# Editing a nanobody against the SND1 TNase-like domain

The target was the TNase-like domain of human Staphylococcal nuclease domain-containing protein 1 (SND1).

Target sequence: KQFVAKVMQVLNADAIVVKLNSGDYKTIHLSSIRPPRLEGENTQDKNKKLRPLYDIPYMFEAREFLRKKLIGKKVNVTVDYIRPASPATETVPAFSERTCATVTIGGINIAEALVSKGLATVIRYRQDDDQRSSHYDELLAAEARAIKNGKGLHSK

Starting nanobody, numbered sequentially along the chain: EVQLVESGGGVVQPGGSLRLSCAASGSPISTLIMYWYRQAAGIERELIATIGSSGYTDYVDSVKGRFTISRDNSENTMYLQMNSLRAEDTGLYYCAADDLLSDDDDDYWGQGTLVTVSS

Computed backbone of the complex, before any changes:
Amino acid sequence: KQFVAKVMQVLNADAIVVKLNSGDYKTIHLSSIRPPRLEGENTQDKNKKLRPLYDIPYMFEAREFLRKKLIGKKVNVTVDYIRPASPATETVPAFSERTCATVTIGGINIAEALVSKGLATVIRYRQDDDQRSSHYDELLAAEARAIKNGKGLHSK
Amino acid sequence: EVQLVESGGGVVQPGGSLRLSCAASGSPISTLIMYWYRQAAGIERELIATIGSSGYTDYVDSVKGRFTISRDNSENTMYLQMNSLRAEDTGLYYCAADDLLSDDDDDYWGQGTLVTVSS
């Protein structure tokens, strides 16, 4: 499914709120990328406190990139998949339903731009998992270049 | 660094036409998202047309069907063909560009070219 919408808000380095032609608002997550995270963070550490955004290297920069480039502008949204809601487990918090999409502005995939600048990383999947960005190989190539060139999260 | 220089503004009668040019240097326009904005006196700057690297175009409703954004990659120049001009099209017209995939995070703006539509 593909539609055009106006970007109204940046929620996270991988999530935006868009306004549809109907006037309804919808949260869109950028497929197959993760926002900046603390180095060495262990996702199995259930007691780890949330850190303020300014404590996470490149999180502010990633959110500002999206805000400066997208707010108030029309984007094309191509839905890649919908991640269903799931309840909390002992080690994983509850998830709400997510619409995961490729978002382009002027023909440029914004997820690829984030990855190219080292402002996001690419999720790795098992070979039998097909719920990912329709442009996954391009994201991997962008990440490889960002790593080679020491961009953002990949700098020493 | 991308530099943008607008030209082609002037005085024209209602119903007339003008062609604005935005010459770019420092980067091929084929890799940029480029925009035309206009600003009438006392009003905030308004995005009126967009052209993407892939050829995607979009327009605000008030100019759709009258204005055409285009580019010539060999001249490294973007254009705005303005037809059926009206008094309310009077204003300062800016080109702008964004290179989302480069190392440079800055938006690029021209200095503007004035269009006056009056009898």
């Amino acid at each position: 499914k593909q539609f055009v919408a106006k970007v109204m808000q940046v929620l996270n380095a991988d999530a935006i709120v868009v306004k549809l032609n109907s006037g309804d608002y919808k949260t869109i997550h950028l497929s197959s990328i993760r926002p900046p995270r603390l180095e060495g963070e262990n996702t199995q550490d259930k007691n780890k406190k949330l850190r303020p955004l300014y404590d996470i290297p490149y999180m502010f920069e990633a959110r500002e990139f999206l805000r400066k480039k997208l707010i108030g502008k029309k984007v094309n949204v191509t839905v890649d998949y919908i991640r269903p809601a799931s309840p909390a487990t002992e080690t994983v918090p509850a998830f709400s339903e997510r619409t995961c999409a490729t978002v382009t502005i002027g023909g440029i995939n914004i997820a690829e731009a984030l990855v190219s600048k080292g402002l996001a990383t690419v999720i790795r999947y098992r070979q039998d998992d097909d719920q990912r960005s329709s442009h996954y190989d391009e994201l991997l190539a962008a990440e490889a270049r960002a790593i080679k060139n020491g961009k953002g999260l990949h700098s020493k | 660094e991308v530099q943008l220089v607008e030209s082609g503004g002037g005085v024209v009668q209602p119903g007339g036409s003008l062609r604005l040019s935005c010459a770019a240097s420092g980067s091929p326009i084929s890799t940029l998202i480029m925009y035309w904005y206009r600003q009438a006196a006392g009003i905030e700057r308004e995005l009126i047309a967009t052209i993407g690297s892939s050829g995607y175009t979009d327009y605000v409703d008030s100019v759709k069907g009258r204005f055409t954004i285009s580019r010539d990659n060999s001249e490294n120049t973007m254009y705005l063909q303005m037809n059926s001009l009206r008094a309310e099209d009077t204003g300062l017209y800016y080109c702008a560009a964004d290179d989302l995939l480069s190392d440079d995070d800055d938006d690029y703006w021209g200095q503007g070219t004035l269009v006056t539509v009056s009898s």

Nothing was measured in a lab: all structures and outcomes were computed predictions.

## 1. L101F/S102A/D104N

The CDR3 mutant L101F/S102A/D104N ranked far higher than the starting design and became the incumbent. Leu101 had rested against target Ile108 and Ala113, and the larger Phe101 also reached Glu112 and Ser116. Ala102 kept a backbone hydrogen bond to target Lys117, while position 104 still had no lasting contact. Binder Ser53 gained a hydrogen bond to the backbone of target Gly107. Broader coverage of the target helix plausibly helped, though this mutant could not separate the edits.

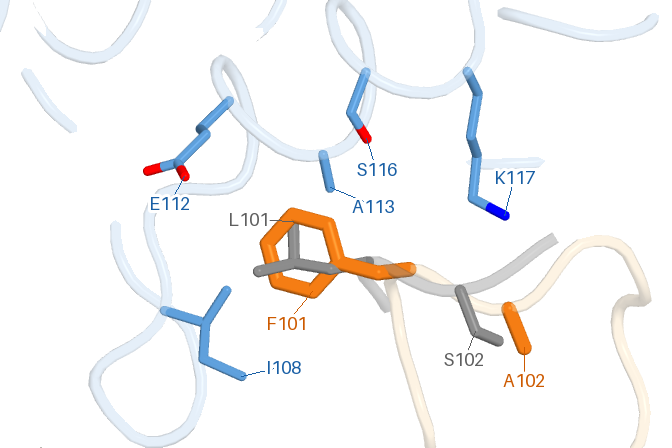
L101F and S102A near target Ile108, Glu112, Ala113, Ser116 and Lys117, with old side chains gray, new ones orange and target residues blue. Each close-up shows one of several predicted models, with close polar atoms joined by dashes; the discussion ignores those that don't recur across predictions.

## 2. S53K/Y56N/D105Y

S53K/Y56N/D105Y was predicted to be highly damaging. In the incumbent, Ser53 and Tyr56 held the target's Gly106–Gly107 loop, and Asp105 formed a salt bridge with target Lys68. The mutant could not be placed reliably, so its contacts offered no explanation.

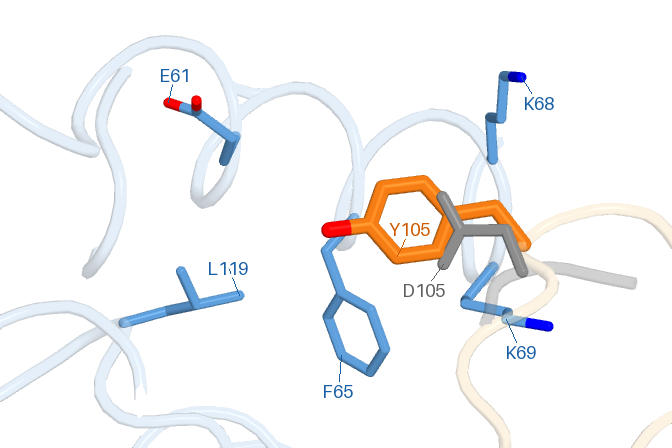
D105Y with target Glu61, Phe65, Lys68, Lys69 and Leu119.

## 3. F101A

With F101A, computed binding went down sharply. Alanine removed the ring that had covered target Ile108, Glu112, Ala113 and Ser116, and no dependable binding mode remained. This suggested that the ring anchored the nanobody.

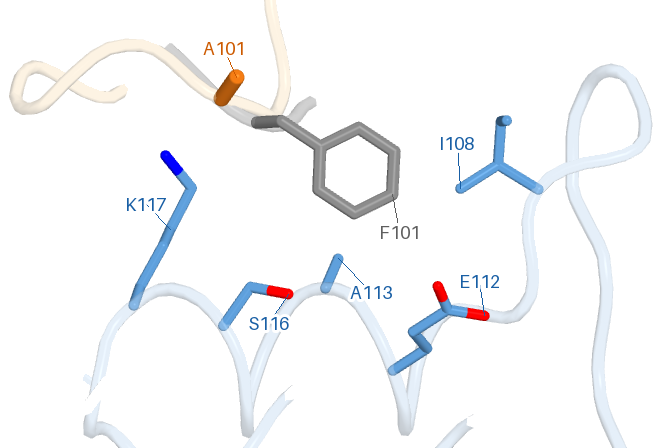
F101A with target Ile108, Glu112, Ala113 and Ser116.

## 4. F101L

The reversion F101L ranked far below the incumbent. Leucine still met target Ile108, Glu112 and Ala113 but fell short of Ser116. Binder Ser53 lost its hydrogen bonds to the target loop, and contacts around target Lys73 and Lys74 rearranged. This isolated Phe101 as important to the first mutant's gain: hydrophobicity apparently needed the ring's reach and flat face as well.

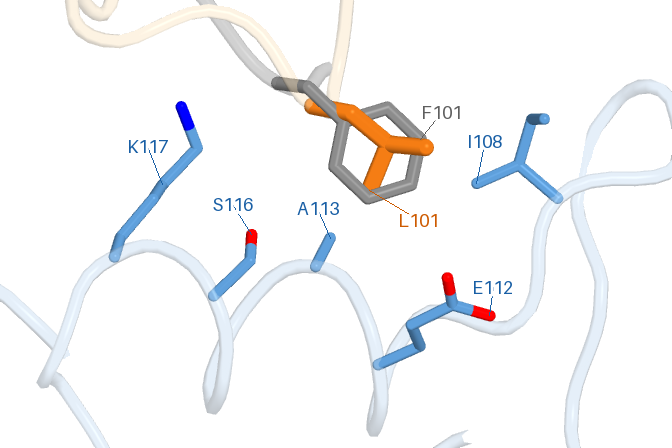
F101L with target Ile108, Glu112, Ala113 and Ser116.

## 5. D103E

D103E was predicted to be tolerated, ranking about level with the incumbent, which stayed. Either acid formed a salt bridge with target Lys151, so side-chain length seemed to matter little against this flexible lysine.

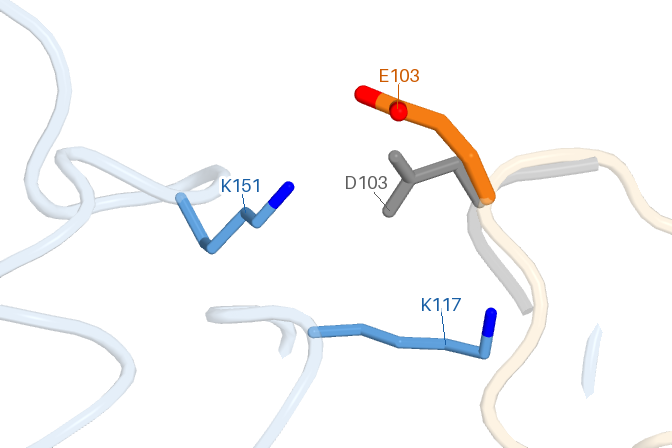
D103E with target Lys117 and Lys151.

## 6. G52F/F101L/N104D

G52F/F101L/N104D was far inferior by the score. Binder Gly52 had only grazed target Gly106, and Asn104 had no regular partner. The mutant's placement was uncertain, and because F101L was already costly alone, the other edits could not be judged.

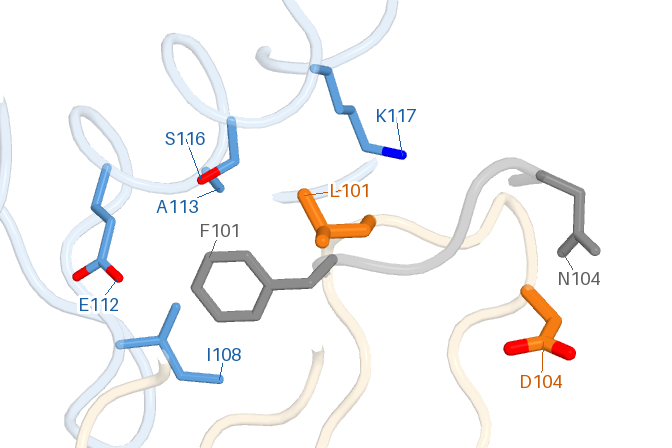
F101L and N104D with target Ile108, Ala113, Ser116 and Lys117.

## 7. I33H/S53W/A102H

I33H/S53W/A102H was predicted to impair binding severely. Binder Ile33 had nestled against target Ile105, Gly106 and Ile108, with Ser53 bonded to the same loop and Ala102 to target Lys117. A polar histidine or bulky tryptophan may have spoiled the fit at the loop, but no trustworthy complex emerged to show it.

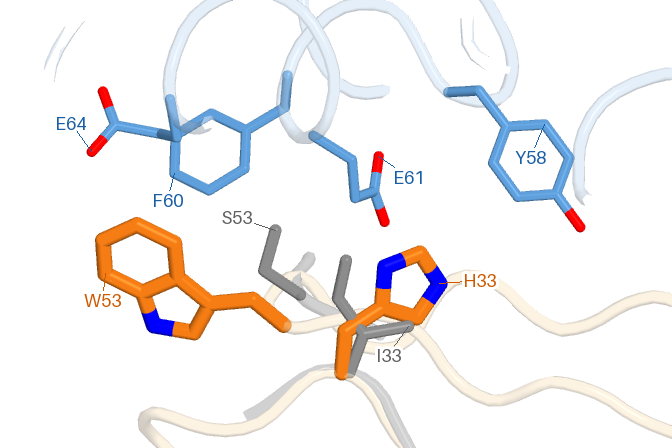
S53W and I33H with target Tyr58, Phe60, Glu61 and Glu64, the old binder overlaid on the new pose.

## 8. D105E

D105E left computed binding essentially unchanged and was not kept. Glutamate preserved the salt bridge to target Lys68, as its charge would suggest. New contacts from binder Tyr35 to target Lys73 and binder Tyr56 to target Gly107 brought no evident benefit.

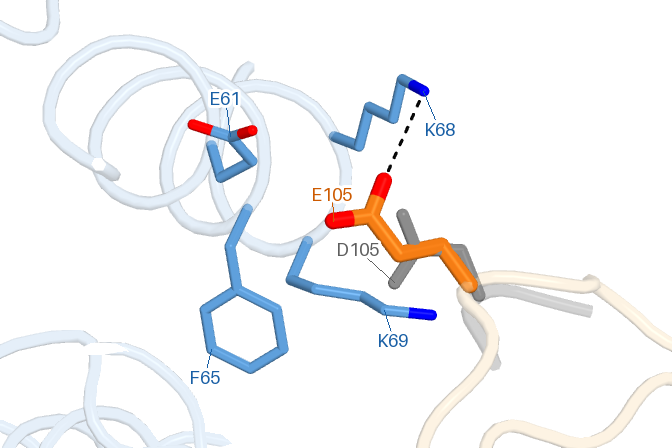
D105E with target Glu61, Phe65, Lys68 and Lys69.

## 9. D105Y

On its own, D105Y ranked much lower than the incumbent. Tyrosine lay against target Glu61, Phe65, Lys117 and Leu119 and made a backbone hydrogen bond to Lys69, but gave up the Lys68 salt bridge. Binder Ser53 also lost its hydrogen bonds, and Phe101 slipped off target Glu112. Among these lysines, extra packing appeared a poor trade for negative charge.

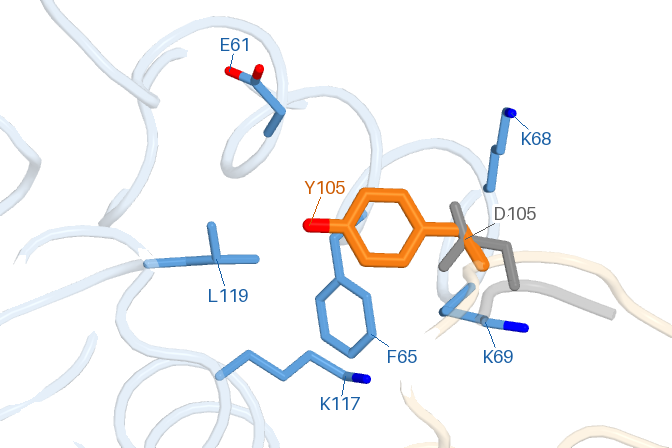
D105Y with target Glu61, Phe65, Lys68, Lys117 and Leu119.

## 10. I33W/G52K/F101L

Computed binding went down steeply with I33W/G52K/F101L. The mutant enlarged two residues facing the target's Gly106 loop and removed the Phe101 ring. Crowding was possible, but the resulting arrangement was too uncertain to interpret.

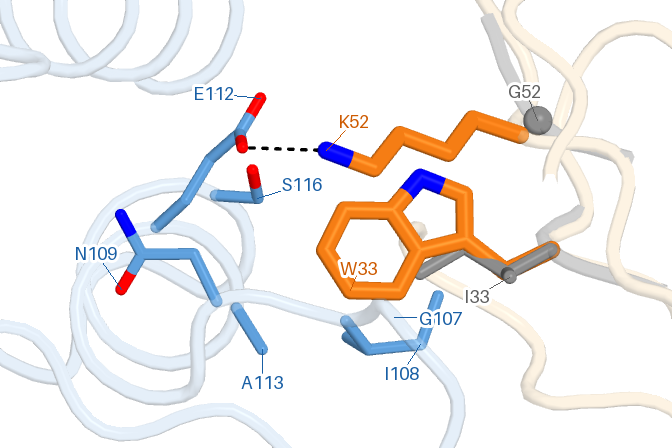
I33W and G52K with target Gly107, Ile108, Asn109 and Glu112, the old binder overlaid on the new pose.

## 11. S53T

S53T ranked slightly lower. Threonine kept the backbone pairing with target Gly106 and added contact with Ile108, while its side-chain hydrogen bond went to the backbone of Gly106 instead of Gly107. The hydroxyl may have been less comfortably placed, though the contacts did not clearly explain the small decline.

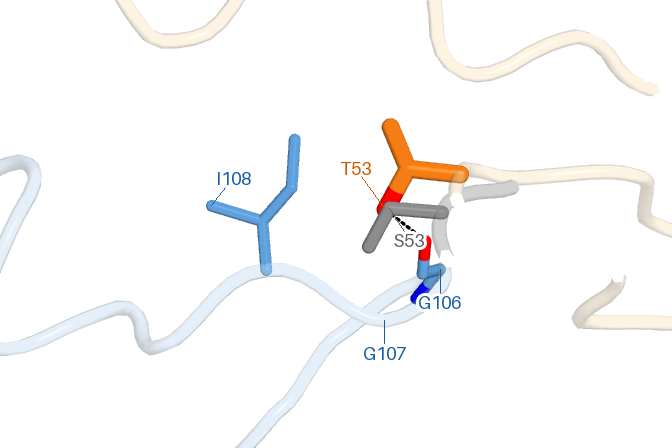
S53T with target Gly106, Gly107 and Ile108.

## 12. G52F/F101L/A102S

G52F/F101L/A102S was predicted to be very damaging. No convincing complex formed. Ser102 had made the same backbone bond to target Lys117 in the starting design, so the lost ring at 101, and perhaps the new bulk at 52, were likelier causes.

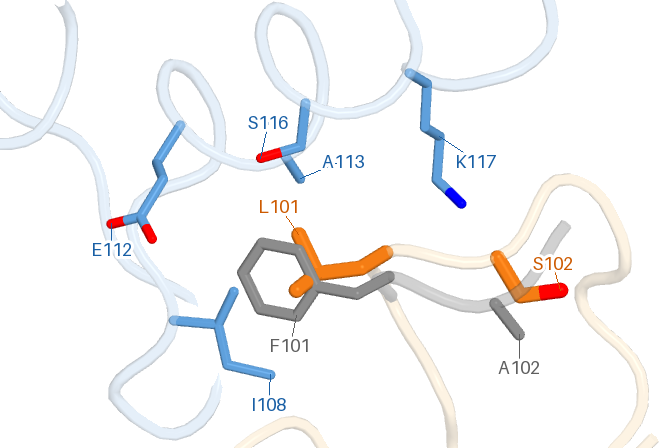
F101L and A102S with target Ile108, Ala113, Ser116 and Lys117.

## 13. G52Q/L100Y/D103Q

G52Q/L100Y/D103Q was greatly inferior by the score. Gln52 pressed against target Gly106. Tyr100 retained leucine's packing with target Phe65, Lys69 and Ile108 and extended to Ile105 and Ile110. However, neutral Gln103 lost the salt bridge to target Lys151, and binder Ile33, Ser53 and Tyr56 each gave up an interaction with the target loop. Lost charge or displacement by the larger residues could have outweighed the added packing.

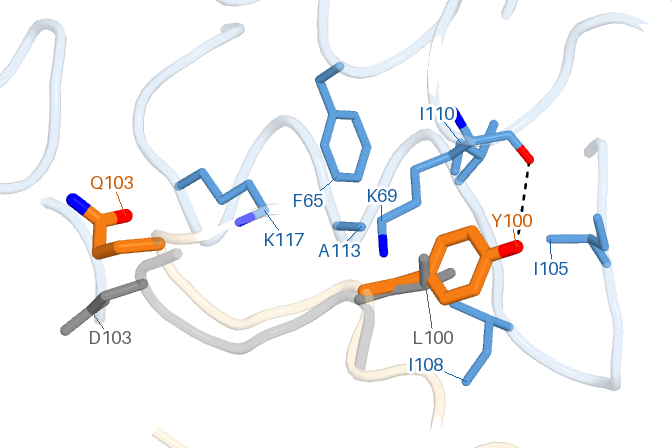
L100Y and D103Q with target Phe65, Lys69, Ile105, Ile108, Ile110 and Lys117.

## 14. S53V

S53V was predicted to improve binding, and this mutant became the incumbent. Valine kept the backbone pairing with target Gly106 and exchanged serine's side-chain hydrogen bond for packing against Gly107 and Ile108. Similarly shaped threonine had also reached Ile108 without helping, which suggested that this spot preferred a small branched side chain only when it was fully nonpolar.

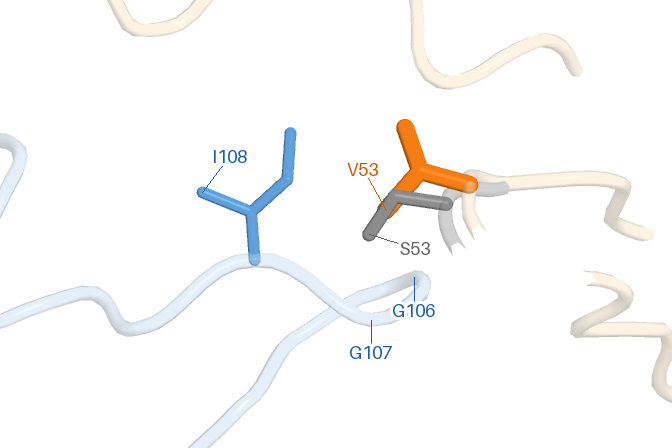
S53V with target Gly106, Gly107 and Ile108.

## 15. L100M

L100M ranked far below the new incumbent. Methionine stayed against target Lys69 and Ile108 but traded Phe65 for Ile105, and binder Tyr56 came away from target Gly106. Leucine's branched tip probably filled this hydrophobic site better than a slender, flexible chain.

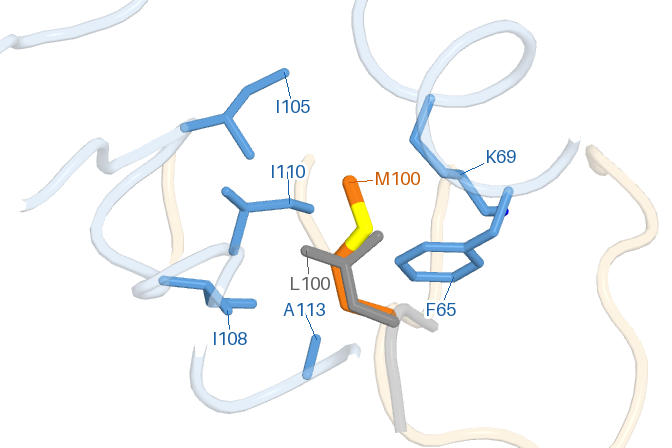
L100M with target Phe65, Lys69, Ile105 and Ile108.

## 16. D58Y/L100I/D103Y

A large drop in computed binding followed D58Y/L100I/D103Y. The edits removed the acids paired with target Lys74 and Lys151 and reshaped the side chain facing target Phe65. With no reliable placement for the mutant, the blame could not be divided.

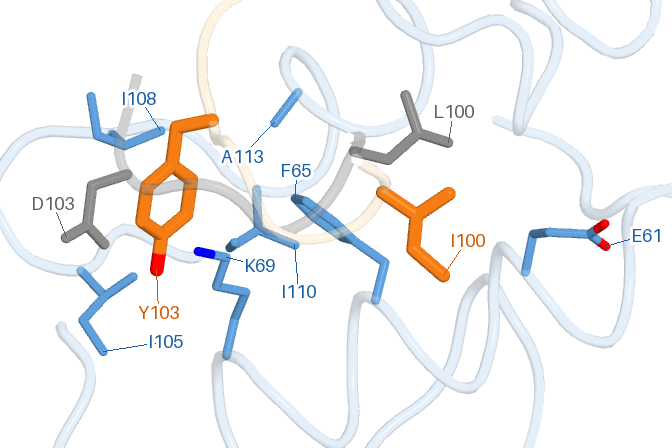
L100I and D103Y with target Phe65, Lys69, Ile105 and Ile108, the old binder overlaid on the new pose.

## 17. T31S

T31S was predicted to be tolerated, with no real change in rank, and the incumbent stayed. Both threonine and serine merely brushed target Ile108 from CDR1. Binder Tyr59 gained a backbone hydrogen bond to target Lys74, while Leu100 lost one to target Lys117.

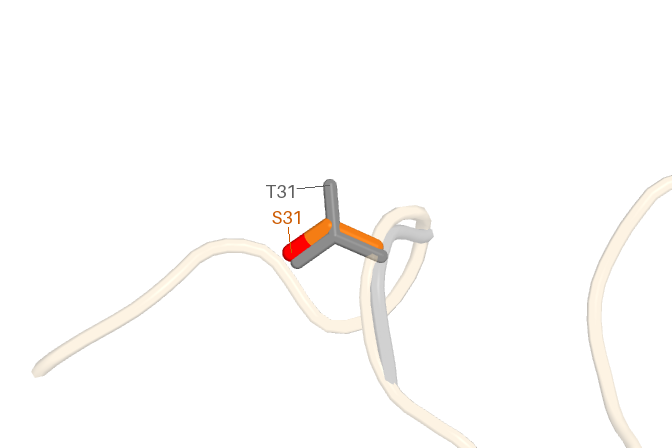
T31S, with no target residue near enough to draw.

## 18. T31S/L32I/D107P

T31S/L32I/D107P was predicted to be slightly advantageous and was kept. Ser31 still skimmed target Ile108, position 32 remained without a stable contact, and Pro107 dropped aspartate's marginal contact with target Lys69. Binder Leu100 again lost its bond to target Lys117. These contacts did not explain the gain. Proline might have stiffened CDR3, but it was never tested alone.

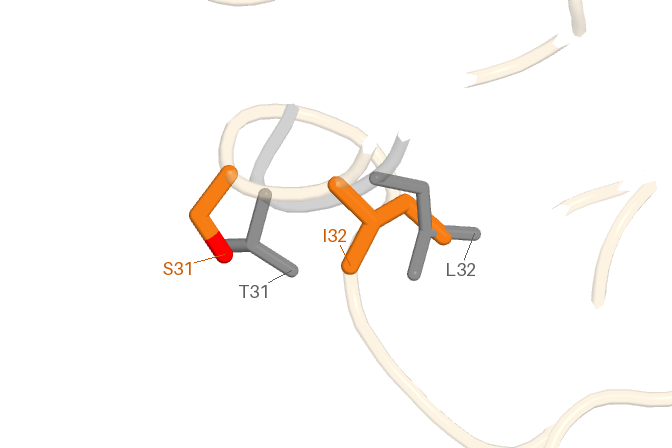
T31S and L32I, with no target residue near enough to draw.

## The best design

The last incumbent was the best overall and ranked far above the start, carrying T31S/L32I/S53V/L101F/S102A/D104N/D107P. Its interface was predicted with confidence.

Final sequence: EVQLVESGGGVVQPGGSLRLSCAASGSPISSIIMYWYRQAAGIERELIATIGVSGYTDYVDSVKGRFTISRDNSENTMYLQMNSLRAEDTGLYYCAADDLFADNDDPYWGQGTLVTVSS

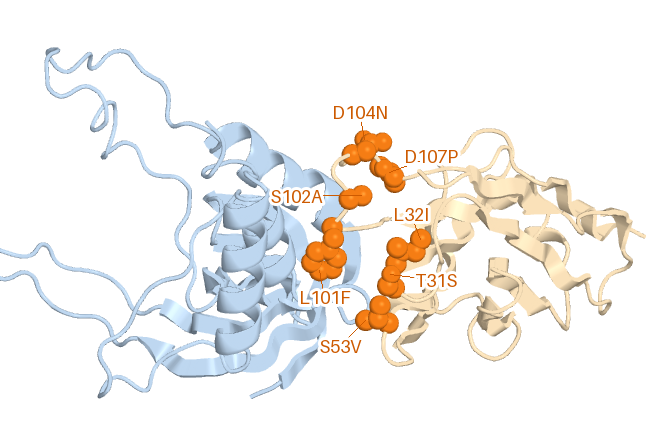
The final complex, with the target pale blue, the binder pale orange and side chains that differ from the start as orange spheres.

## What this target wants from a binder

The predictions favored a closely fitted hydrophobic core around target Ile108. In CDR3, that meant aromatic Phe101 across the target helix at Ala113 and Ser116, and Leu100 against target Phe65 and Lys69. At the target's Ile105–Ile108 loop, compact, nonpolar Val53 did best, accompanied by binder Ile33 and Tyr56.

Around that core, the predictions favored acids facing the target's lysines. In the final design, binder Asp58, Asp98, Asp103, Asp105 and Asp106 paired with target Lys74, Lys69, Lys151, Lys117 and Lys68, respectively. Glutamate served about equally well at 103 or 105.

The clearest things to avoid were a smaller side chain at binder position 101, methionine at 100 and tyrosine at 105. Larger residues at 33, 52 or 53 and removal of the acids at 58 or 103 also fared badly, though only combined edits tested them.